The starting design is an antibody Fv set against protein S100. Both chains face the target, with the heavy chain mainly over its acidic loops and the light chain along a charged helix and the loop leading into it.

Target sequence: MSAKMSPNELKSIFEKYAAKEGDPNQLSKEELRLLIQTEFPSLLKGPNTLEDLFKELDKNGDGEVSFEEFQGLLNKLSQ

Starting Fv: VH: EVQLVESGGNLVQPGGSLRLSCEVSGFTVSSYSMSWVRQAPGQGLEWLSIIRKKGNTYYAESVKDRFTISRPDSKNTLYLQMNSLRAEDTGTYFCARLQIGVYNPMDVWGQGTTVTVSS VL: DIQMTQSPSSLSASVGDRVTITCQASQDIDSDLNWYQQKPGKAPKLLIYGASNLHTGVSSKFSGSGSGTHFTLTISSLQPEDIATYYCQQDFSKLKSFGGGTKVEIK

In silico complex, binder last:
Amino acid sequence: MSAKMSPNELKSIFEKYAAKEGDPNQLSKEELRLLIQTEFPSLLKGPNTLEDLFKELDKNGDGEVSFEEFQGLLNKLSQ
Amino acid sequence: EVQLVESGGNLVQPGGSLRLSCEVSGFTVSSYSMSWVRQAPGQGLEWLSIIRKKGNTYYAESVKDRFTISRPDSKNTLYLQMNSLRAEDTGTYFCARLQIGVYNPMDVWGQGTTVTVSS
Amino acid sequence: DIQMTQSPSSLSASVGDRVTITCQASQDIDSDLNWYQQKPGKAPKLLIYGASNLHTGVSSKFSGSGSGTHFTLTISSLQPEDIATYYCQQDFSKLKSFGGGTKVEIK
Repeated sequence: MSAKMSPNELKSIFEKYAAKEGDPNQLSKEELRLLIQTEFPSLLKGPNTLEDLFKELDKNGDGEVSFEEFQGLLNKLSQ
Repeated sequence: EVQLVESGGNLVQPGGSLRLSCEVSGFTVSSYSMSWVRQAPGQGLEWLSIIRKKGNTYYAESVKDRFTISRPDSKNTLYLQMNSLRAEDTGTYFCARLQIGVYNPMDVWGQGTTVTVSS
Repeated sequence: DIQMTQSPSSLSASVGDRVTITCQASQDIDSDLNWYQQKPGKAPKLLIYGASNLHTGVSSKFSGSGSGTHFTLTISSLQPEDIATYYCQQDFSKLKSFGGGTKVEIK
């Protein structure tokens, strides 16, 4: 991750995109794509696809991603 | 055996209210995302609402603020509360279960219940 | 909102014909596209999910392809039991929009 953000800053960004379709606590694939394309575009330039990222994030197979899941992936990828 | 059975469709006047039920057997309703879909006579399918496994809900703009999806813990039943009904709400209402996994298609459907909104 | 456009809206073909139905999304939805069959007077039935995965118990005469914004459903050899309306549906957003349907008849 090229930019370092506080947890509060990251949470605010997450909620901004999640709230586009209602619930500010869950991201759809559409919202995740928009968030990454706008705020973290380098994550999509490597071999990973949006489908790969979402599959890693959506642990319960319900089609949505929580902030905790999103934050965990960003921490892992910034190492 | 997984089965969904809708009920509660009726004739109502414009401005009225109606509650549809979807009784679930073969699985626990709270373990899956569940959806309501309607079909006006001679028309296509229109997605209306979903309640996710975690309990969060979403609505199509056409029914937002008038319809409420719910599944009380004690009843293994999905509901759709419909208020301020309009003629364009006339149709057959289906409940559906979403598959768990990488993709979440509506893999099980009920046979539908018919709502007629007419003066 | 993701809009799904199906074409044609209706078609008529002979028994044994190969039939192709198309679905176009208003934005890139990856492979998050499902196909349903609805016979007259019946509930919809899942055929294909994730653009190309055949649902359990569905005949292999049905196949799906595509990604991004353009998707197809193919019926390899049309039979009388395939008379139905076919719907695509996106599962990329929180709102699960359907296409307008394609009515398939035998001439």

Numbering is sequential along each chain, not by an antibody scheme. Heavy-chain CDR-H2 meets target Asp23, Asp62 and Glu64, while CDR-H3 reaches Glu51, Lys55, Gly61 and Gly63. Light-chain CDR-L1 forms salt bridges with target Lys29 and Arg33, and CDR-L3 lies across Glu21 and the Lys29 to Arg33 stretch. Every structure here is computed, and every gain, loss or tie is an estimate, not a measurement.

Each mutant is compared with the parent sequence, meaning the best design up to that point.

## Mutant 1: heavy-chain K53I

If heavy-chain K53I is tested, it should come out level with the parent sequence. Lys53 in CDR-H2 rests against target Asp62 and hydrogen-bonds to it through the backbone. Isoleucine keeps both interactions, which suggests the positive charge adds little. The mutation is not kept.

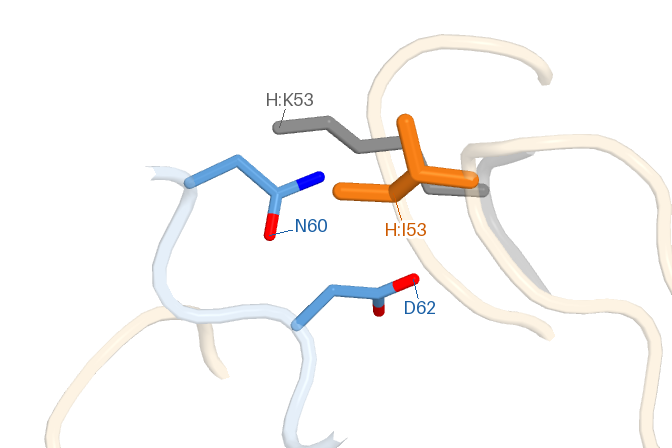
Heavy-chain K53I beside target Asn60 and Asp62, with the old side chain in gray, the new one in orange and target residues in blue. Here and below, any dashes link polar atoms that lie close in one sampled model; only those that persist from model to model count as bonds in the text.

## Mutant 2: heavy-chain S33N, light-chain L95I

Here heavy-chain S33N and light-chain L95I are examined together, and predicted binding is essentially unaffected. Ser33 in CDR-H1 hydrogen-bonds to target Asp62, while asparagine bonds to that residue's backbone and heavy-chain Lys53 loses its own bond there. Light-chain position 95 only grazes target Glu21 with either side chain. Neither mutation is kept.

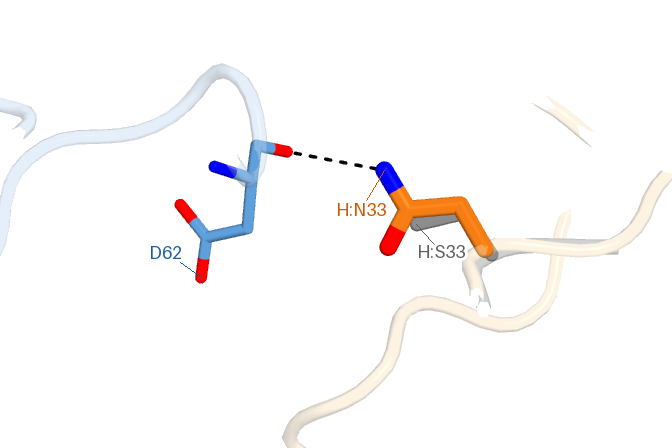
Heavy-chain S33N beside target Asp62.

## Mutant 3: heavy-chain Y58I, light-chain D30S

Relative to the parent sequence, heavy-chain Y58I with light-chain D30S is predicted to bind about the same. Isoleucine gives up most of the contact CDR-H2 Tyr58 has with target Asp23 and Glu64, including the hydrogen bond to Glu64. Serine in CDR-L1 loses Asp30's salt bridge to target Arg33. These contacts may be dispensable, or offset by gains such as heavy-chain Asn56 settling against target Asp23. The parent sequence stays.

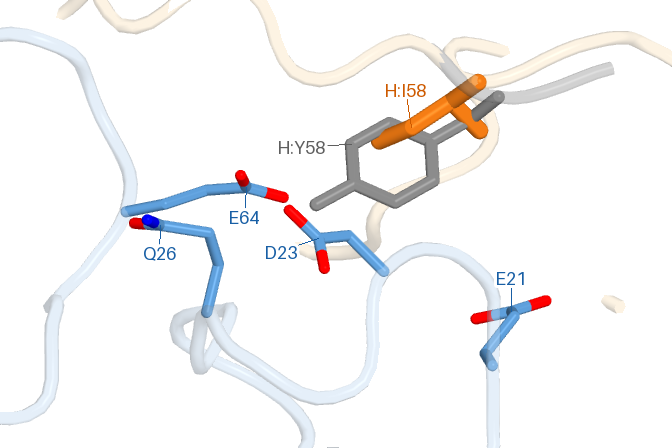
Heavy-chain Y58I with target Glu21, Asp23, Gln26 and Glu64.

## Mutant 4: light-chain D32G

Under light-chain D32G, predicted binding is about unchanged. Asp32 in CDR-L1 lies against target Lys29 and forms a salt bridge with it, whereas glycine makes no lasting contact. Burying charges costs them their surrounding water, so this bridge may bring little net benefit. Glycine is not kept.

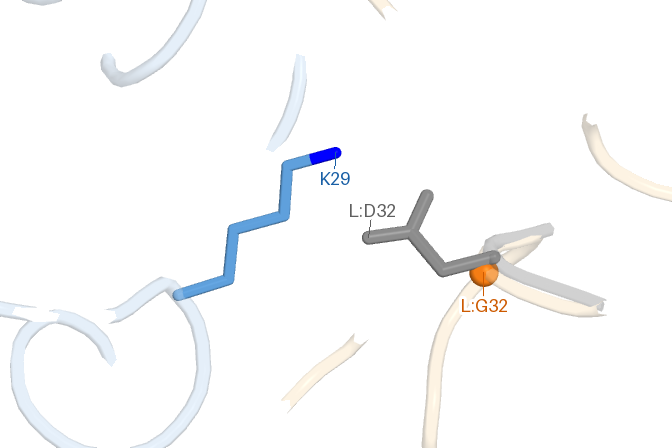
Light-chain D32G beside target Lys29.

## Mutant 5: light-chain D32S

If light-chain D32S is tested, it should come out ahead of the parent sequence. Serine replaces the salt bridge to target Lys29 with a hydrogen bond. A small neutral hydroxyl plausibly costs less to bury than aspartate, while still offering the lysine a partner, as glycine cannot. The heavy-chain Val102 backbone also bonds to Lys29, but it does so in mutants 1 and 3 without an overall gain. D32S joins the parent sequence.

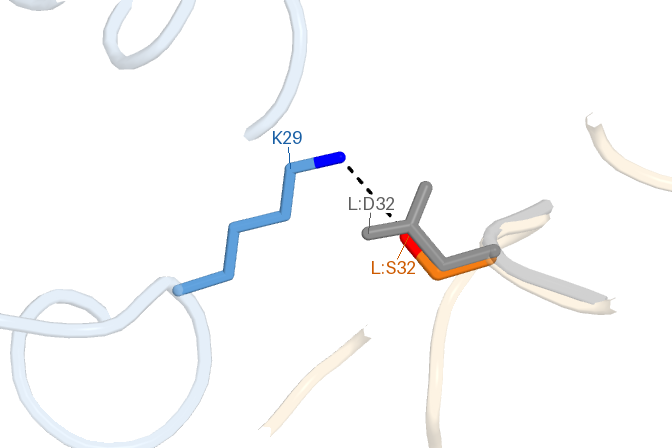
Light-chain D32S beside target Lys29.

## Mutant 6: heavy-chain Y58F

Here heavy-chain Y58F is examined, and modelled binding is about the same. Without the hydroxyl, the hydrogen bond to target Glu64 goes, and the ring's contacts shift from Asp23 and Glu64 to Glu21 and Gly22. Together with mutant 3, this suggests a tolerant position. Tyrosine stays.

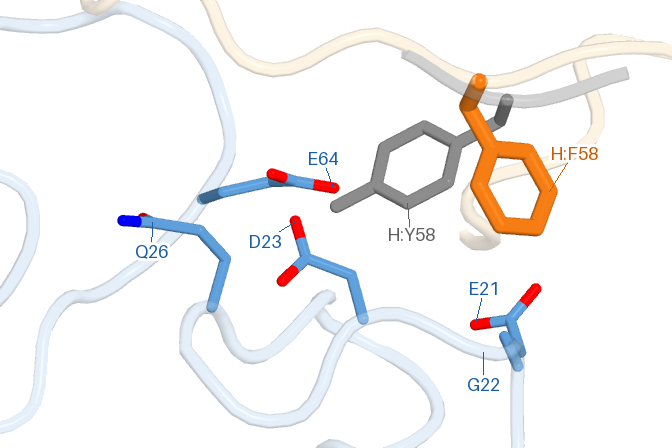
Heavy-chain Y58F with target Glu21, Gly22, Asp23, Gln26 and Glu64.

## Mutant 7: heavy-chain Y103W, light-chain S93G

Relative to the parent sequence, heavy-chain Y103W with light-chain S93G is predicted to bind better. Tyr103 in CDR-H3 touches and hydrogen-bonds to target Glu51, while tryptophan only brushes Glu51 and Lys29. Glycine in CDR-L3 similarly gives up most of Ser93's contact with target Glu30.

Those losses do not explain a gain. Glycine may let the loop settle differently, since neighboring light-chain Lys94 adds a hydrogen bond to the target Glu21 backbone, but neither mutation can be credited alone. Both are carried forward, alongside D32S.

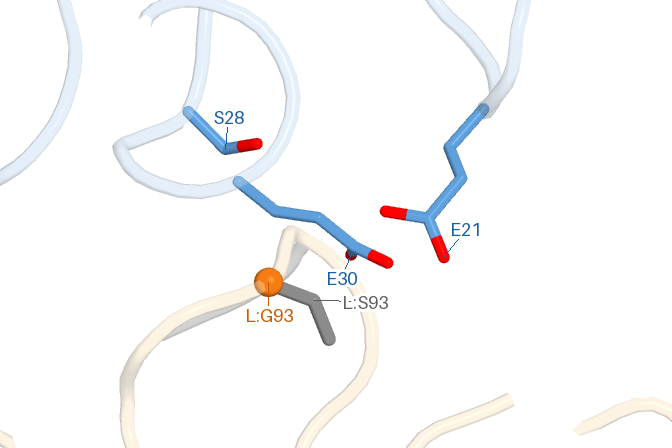
Light-chain S93G with target Glu21, Ser28 and Glu30.

## Mutant 8: light-chain D91N

Under light-chain D91N, predicted binding is much worse. Position 91 in CDR-L3 makes only glancing contact with target Lys29, before and after, so direct contacts do not account for the drop. Asparagine has nearly the same shape but no charge, which hints that Asp91 attracts the lysine from a distance or helps organize the antibody's loops. Aspartate stays.

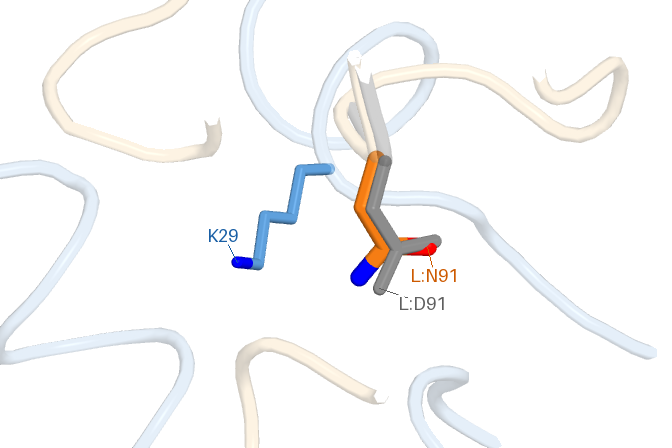
Light-chain D91N near target Lys29.

## Mutant 9: heavy-chain R52Y, light-chain D28E

If heavy-chain R52Y and light-chain D28E are tested together, they should come out far behind the parent sequence. Arg52 in CDR-H2 forms a salt bridge with target Glu64 and a hydrogen bond to the Asp62 backbone. Tyrosine touches both residues but makes neither bond. In CDR-L1, Asp28 holds target Arg33 through a salt bridge and a backbone hydrogen bond, while the longer glutamate scarcely reaches it. Either loss could be responsible, and both mutations are dropped.

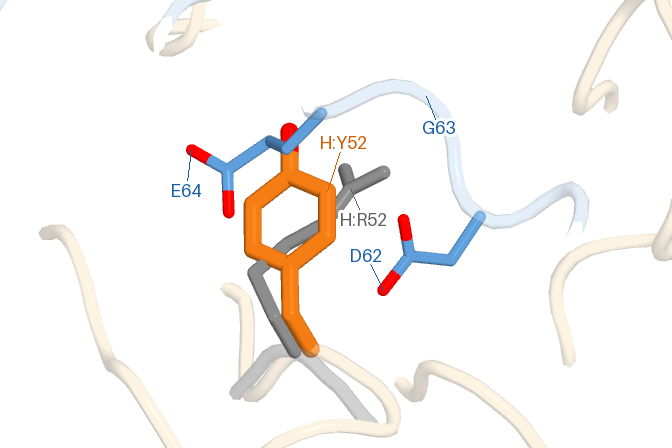
Heavy-chain R52Y with target Asp62, Gly63 and Glu64.

## Mutant 10: light-chain F92W, G93D

Here light-chain F92W and G93D are examined, and predicted binding is greatly diminished. Tryptophan preserves Phe92's contacts with target Lys29, Glu30, Arg33 and Leu50, along with its backbone hydrogen bonds. Aspartate at 93, however, puts a negative charge close to target Glu21 and Glu30, where glycine has none. Repulsion is a plausible cause, though the larger ring cannot be cleared. Neither is kept.

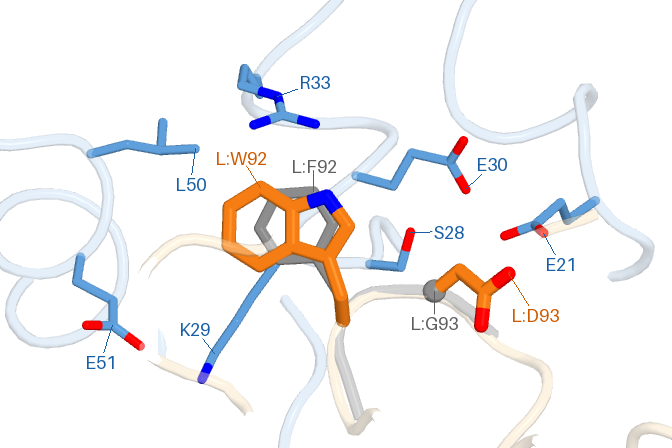
Light-chain F92W and G93D with target Glu21, Ser28, Lys29, Glu30, Arg33, Leu50 and Glu51.

## Mutant 11: heavy-chain N56Y, light-chain K94R

Relative to the parent sequence, heavy-chain N56Y with light-chain K94R is expected to bind worse. Asn56 in CDR-H2 touches target Asp23 and hydrogen-bonds to Glu64, whereas tyrosine lies against Asn25 and Gln26.

Lys94 in CDR-L3 forms a salt bridge with target Glu31 and hydrogen-bonds to the backbone of Ala18, Glu21, Asp23 and Gln26. Arginine keeps the bridge and adds one to Glu64, but of those backbone partners retains only Gln26. Both positions lose hydrogen bonds, so the cause is unresolved. The parent sequence stays.

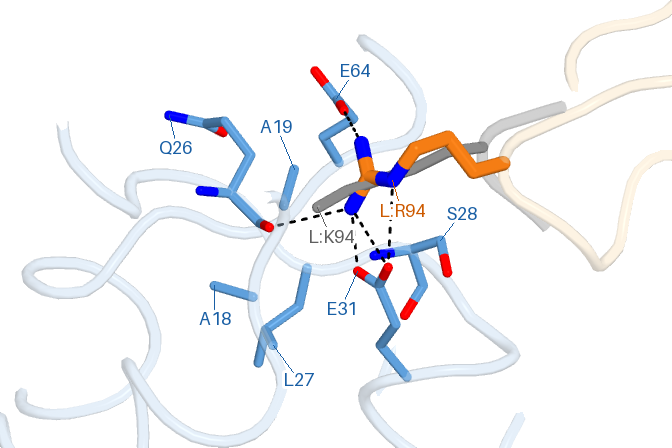
Light-chain K94R with target Ala18, Ala19, Gln26, Leu27, Ser28, Glu31 and Glu64.

## Mutant 12: heavy-chain N56R

Under heavy-chain N56R, modelled binding is much worse. Arginine gains a salt bridge to target Asp23 and contact with Gln26, but loses asparagine's hydrogen bond to Glu64. Tyrosine loses that bond too, so the site may prefer a compact polar residue that can reach Glu64, even over a complementary charge. Asn56 stays.

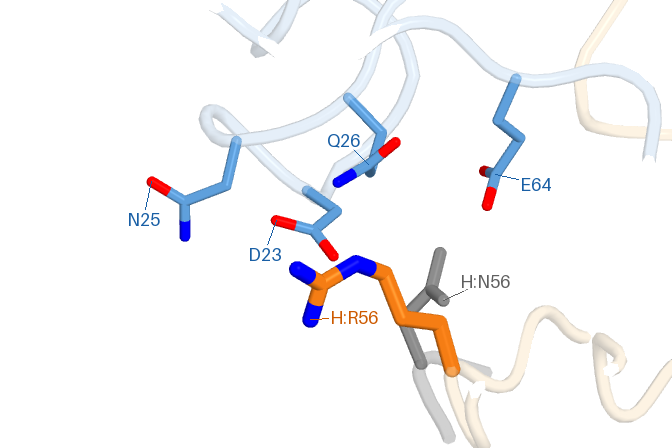
Heavy-chain N56R with target Asp23, Asn25, Gln26 and Glu64.

## Mutant 13: light-chain G93S, K94R

If light-chain G93S and K94R are tested together, they should come out behind the parent sequence. Serine returns to its contact with target Glu30. Arginine bridges Glu31 and Glu64 and this time keeps the backbone bonds to Ala18, Asp23 and Gln26, but loses the hydrogen bonds with Glu21. Its broad, flat tip may suit this loop less well than lysine's compact amine, although reverting position 93 could also be costly. Both are dropped.

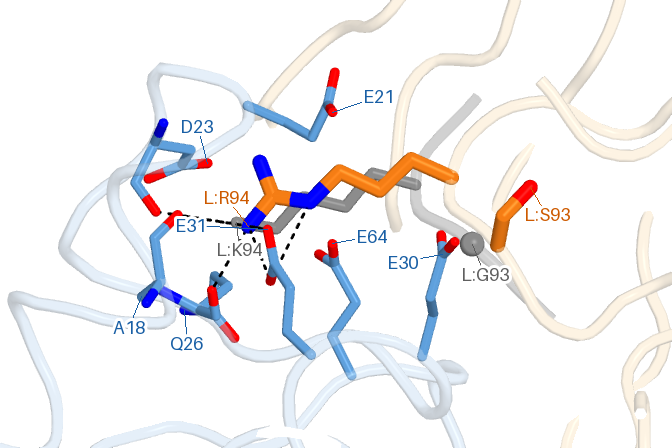
Light-chain K94R and G93S with target Ala18, Glu21, Asp23, Gln26, Glu30, Glu31 and Glu64.

## Mutant 14: light-chain D28G, K94N

Here light-chain D28G and K94N are examined, and predicted binding is sharply diminished. Glycine removes the carboxylate that pairs with target Arg33, and asparagine removes the charge that pairs with Glu31. The complex cannot be modelled reliably, so the new contacts are unknown. Neither mutation is kept.

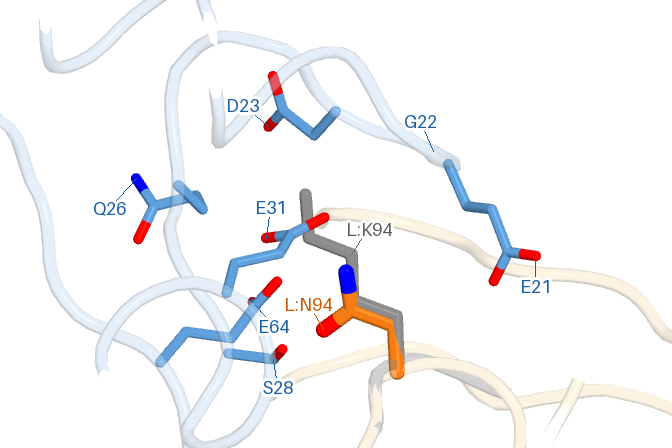
Light-chain K94N with target Glu21, Gly22, Asp23, Gln26, Ser28, Glu31 and Glu64.

## Mutant 15: light-chain K94N

Relative to the parent sequence, light-chain K94N alone is predicted to bind far worse. Again no dependable placement emerges, so this mutation is enough to produce a large drop without D28G. Asparagine is shorter and neutral, and presumably cannot replace an amine held between target Glu31 and the loop's backbone oxygens. Lys94 stays.

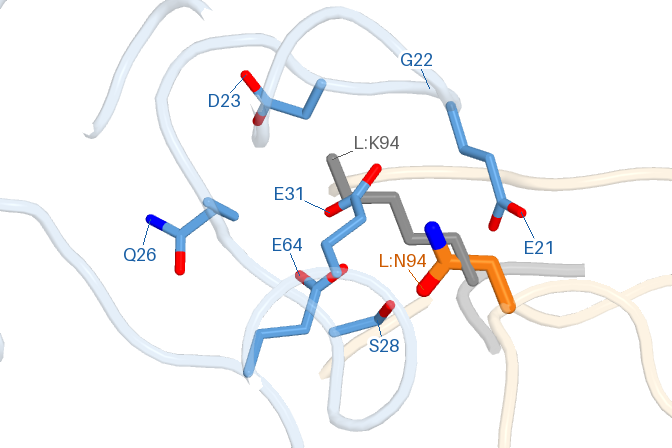
Light-chain K94N on its own, with target Glu21, Gly22, Asp23, Gln26, Ser28, Glu31 and Glu64.

## Mutant 16: light-chain I29V, D91Y

Under light-chain I29V and D91Y, predicted binding is much worse. Position 29 in CDR-L1 only skims target Arg33, and position 91 only skims target Lys29, before and after. Elsewhere, heavy-chain Asn104 loses its hydrogen bond to the target Gly61 backbone. The mutated residues' contacts explain little. The result fits a need for Asp91, as in mutant 8, though I29V may contribute. Both are dropped.

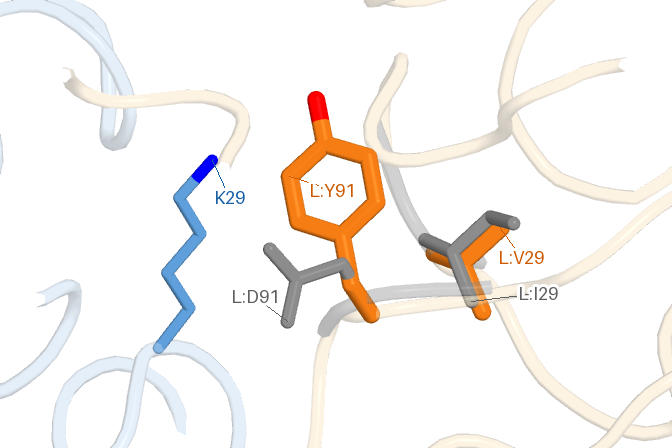
Light-chain D91Y and I29V, with target Lys29.

## What this target wants

The best design is mutant 7, carrying light-chain D32S and S93G and heavy-chain Y103W. It is predicted to bind far better than the starting design, with moderate confidence in the modelled interface.

Final Fv: VH: EVQLVESGGNLVQPGGSLRLSCEVSGFTVSSYSMSWVRQAPGQGLEWLSIIRKKGNTYYAESVKDRFTISRPDSKNTLYLQMNSLRAEDTGTYFCARLQIGVWNPMDVWGQGTTVTVSS VL: DIQMTQSPSSLSASVGDRVTITCQASQDIDSSLNWYQQKPGKAPKLLIYGASNLHTGVSSKFSGSGSGTHFTLTISSLQPEDIATYYCQQDFGKLKSFGGGTKVEIK

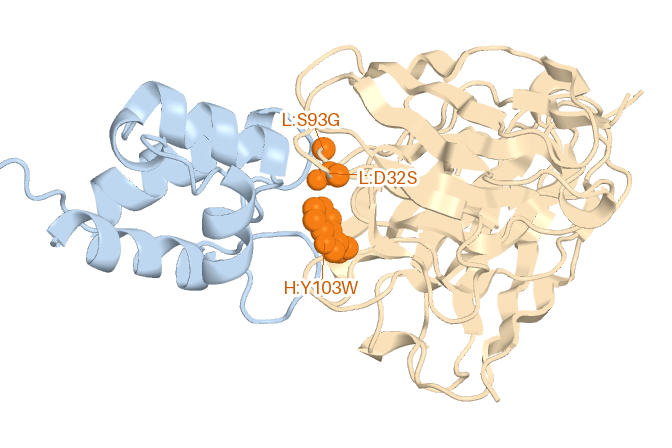
The whole final complex, with the target in pale blue, the binder in pale orange and the side chains that differ from the start as orange spheres.

The predictions favor a light chain with lysine at 94, reaching target Glu31 and the preceding loop backbone, and aspartate at 91, despite its slight contact. They prefer serine at 32 opposite target Lys29, and glycine at 93 in combination with heavy-chain Trp103. Light-chain Phe92 against the helix and Asp28 beside target Arg33 look worth keeping, though neither is changed alone.

On the heavy chain, they favor compact, polar Asn56 and, less certainly, positively charged Arg52, both engaging target Glu64. CDR-H3 keeps its hydrogen bonds to the backbone of target Gly61 and Gly63, while heavy-chain positions 53 and 58 appear tolerant.

The predictions argue against neutralizing light-chain 91 or 94, enlarging heavy-chain 56 and, more tentatively, placing arginine at light-chain 94 or an acid at 93. On this highly charged surface, an added salt bridge is no guarantee of a predicted gain, and side-chain size and hydrogen-bond placement appear to matter as well.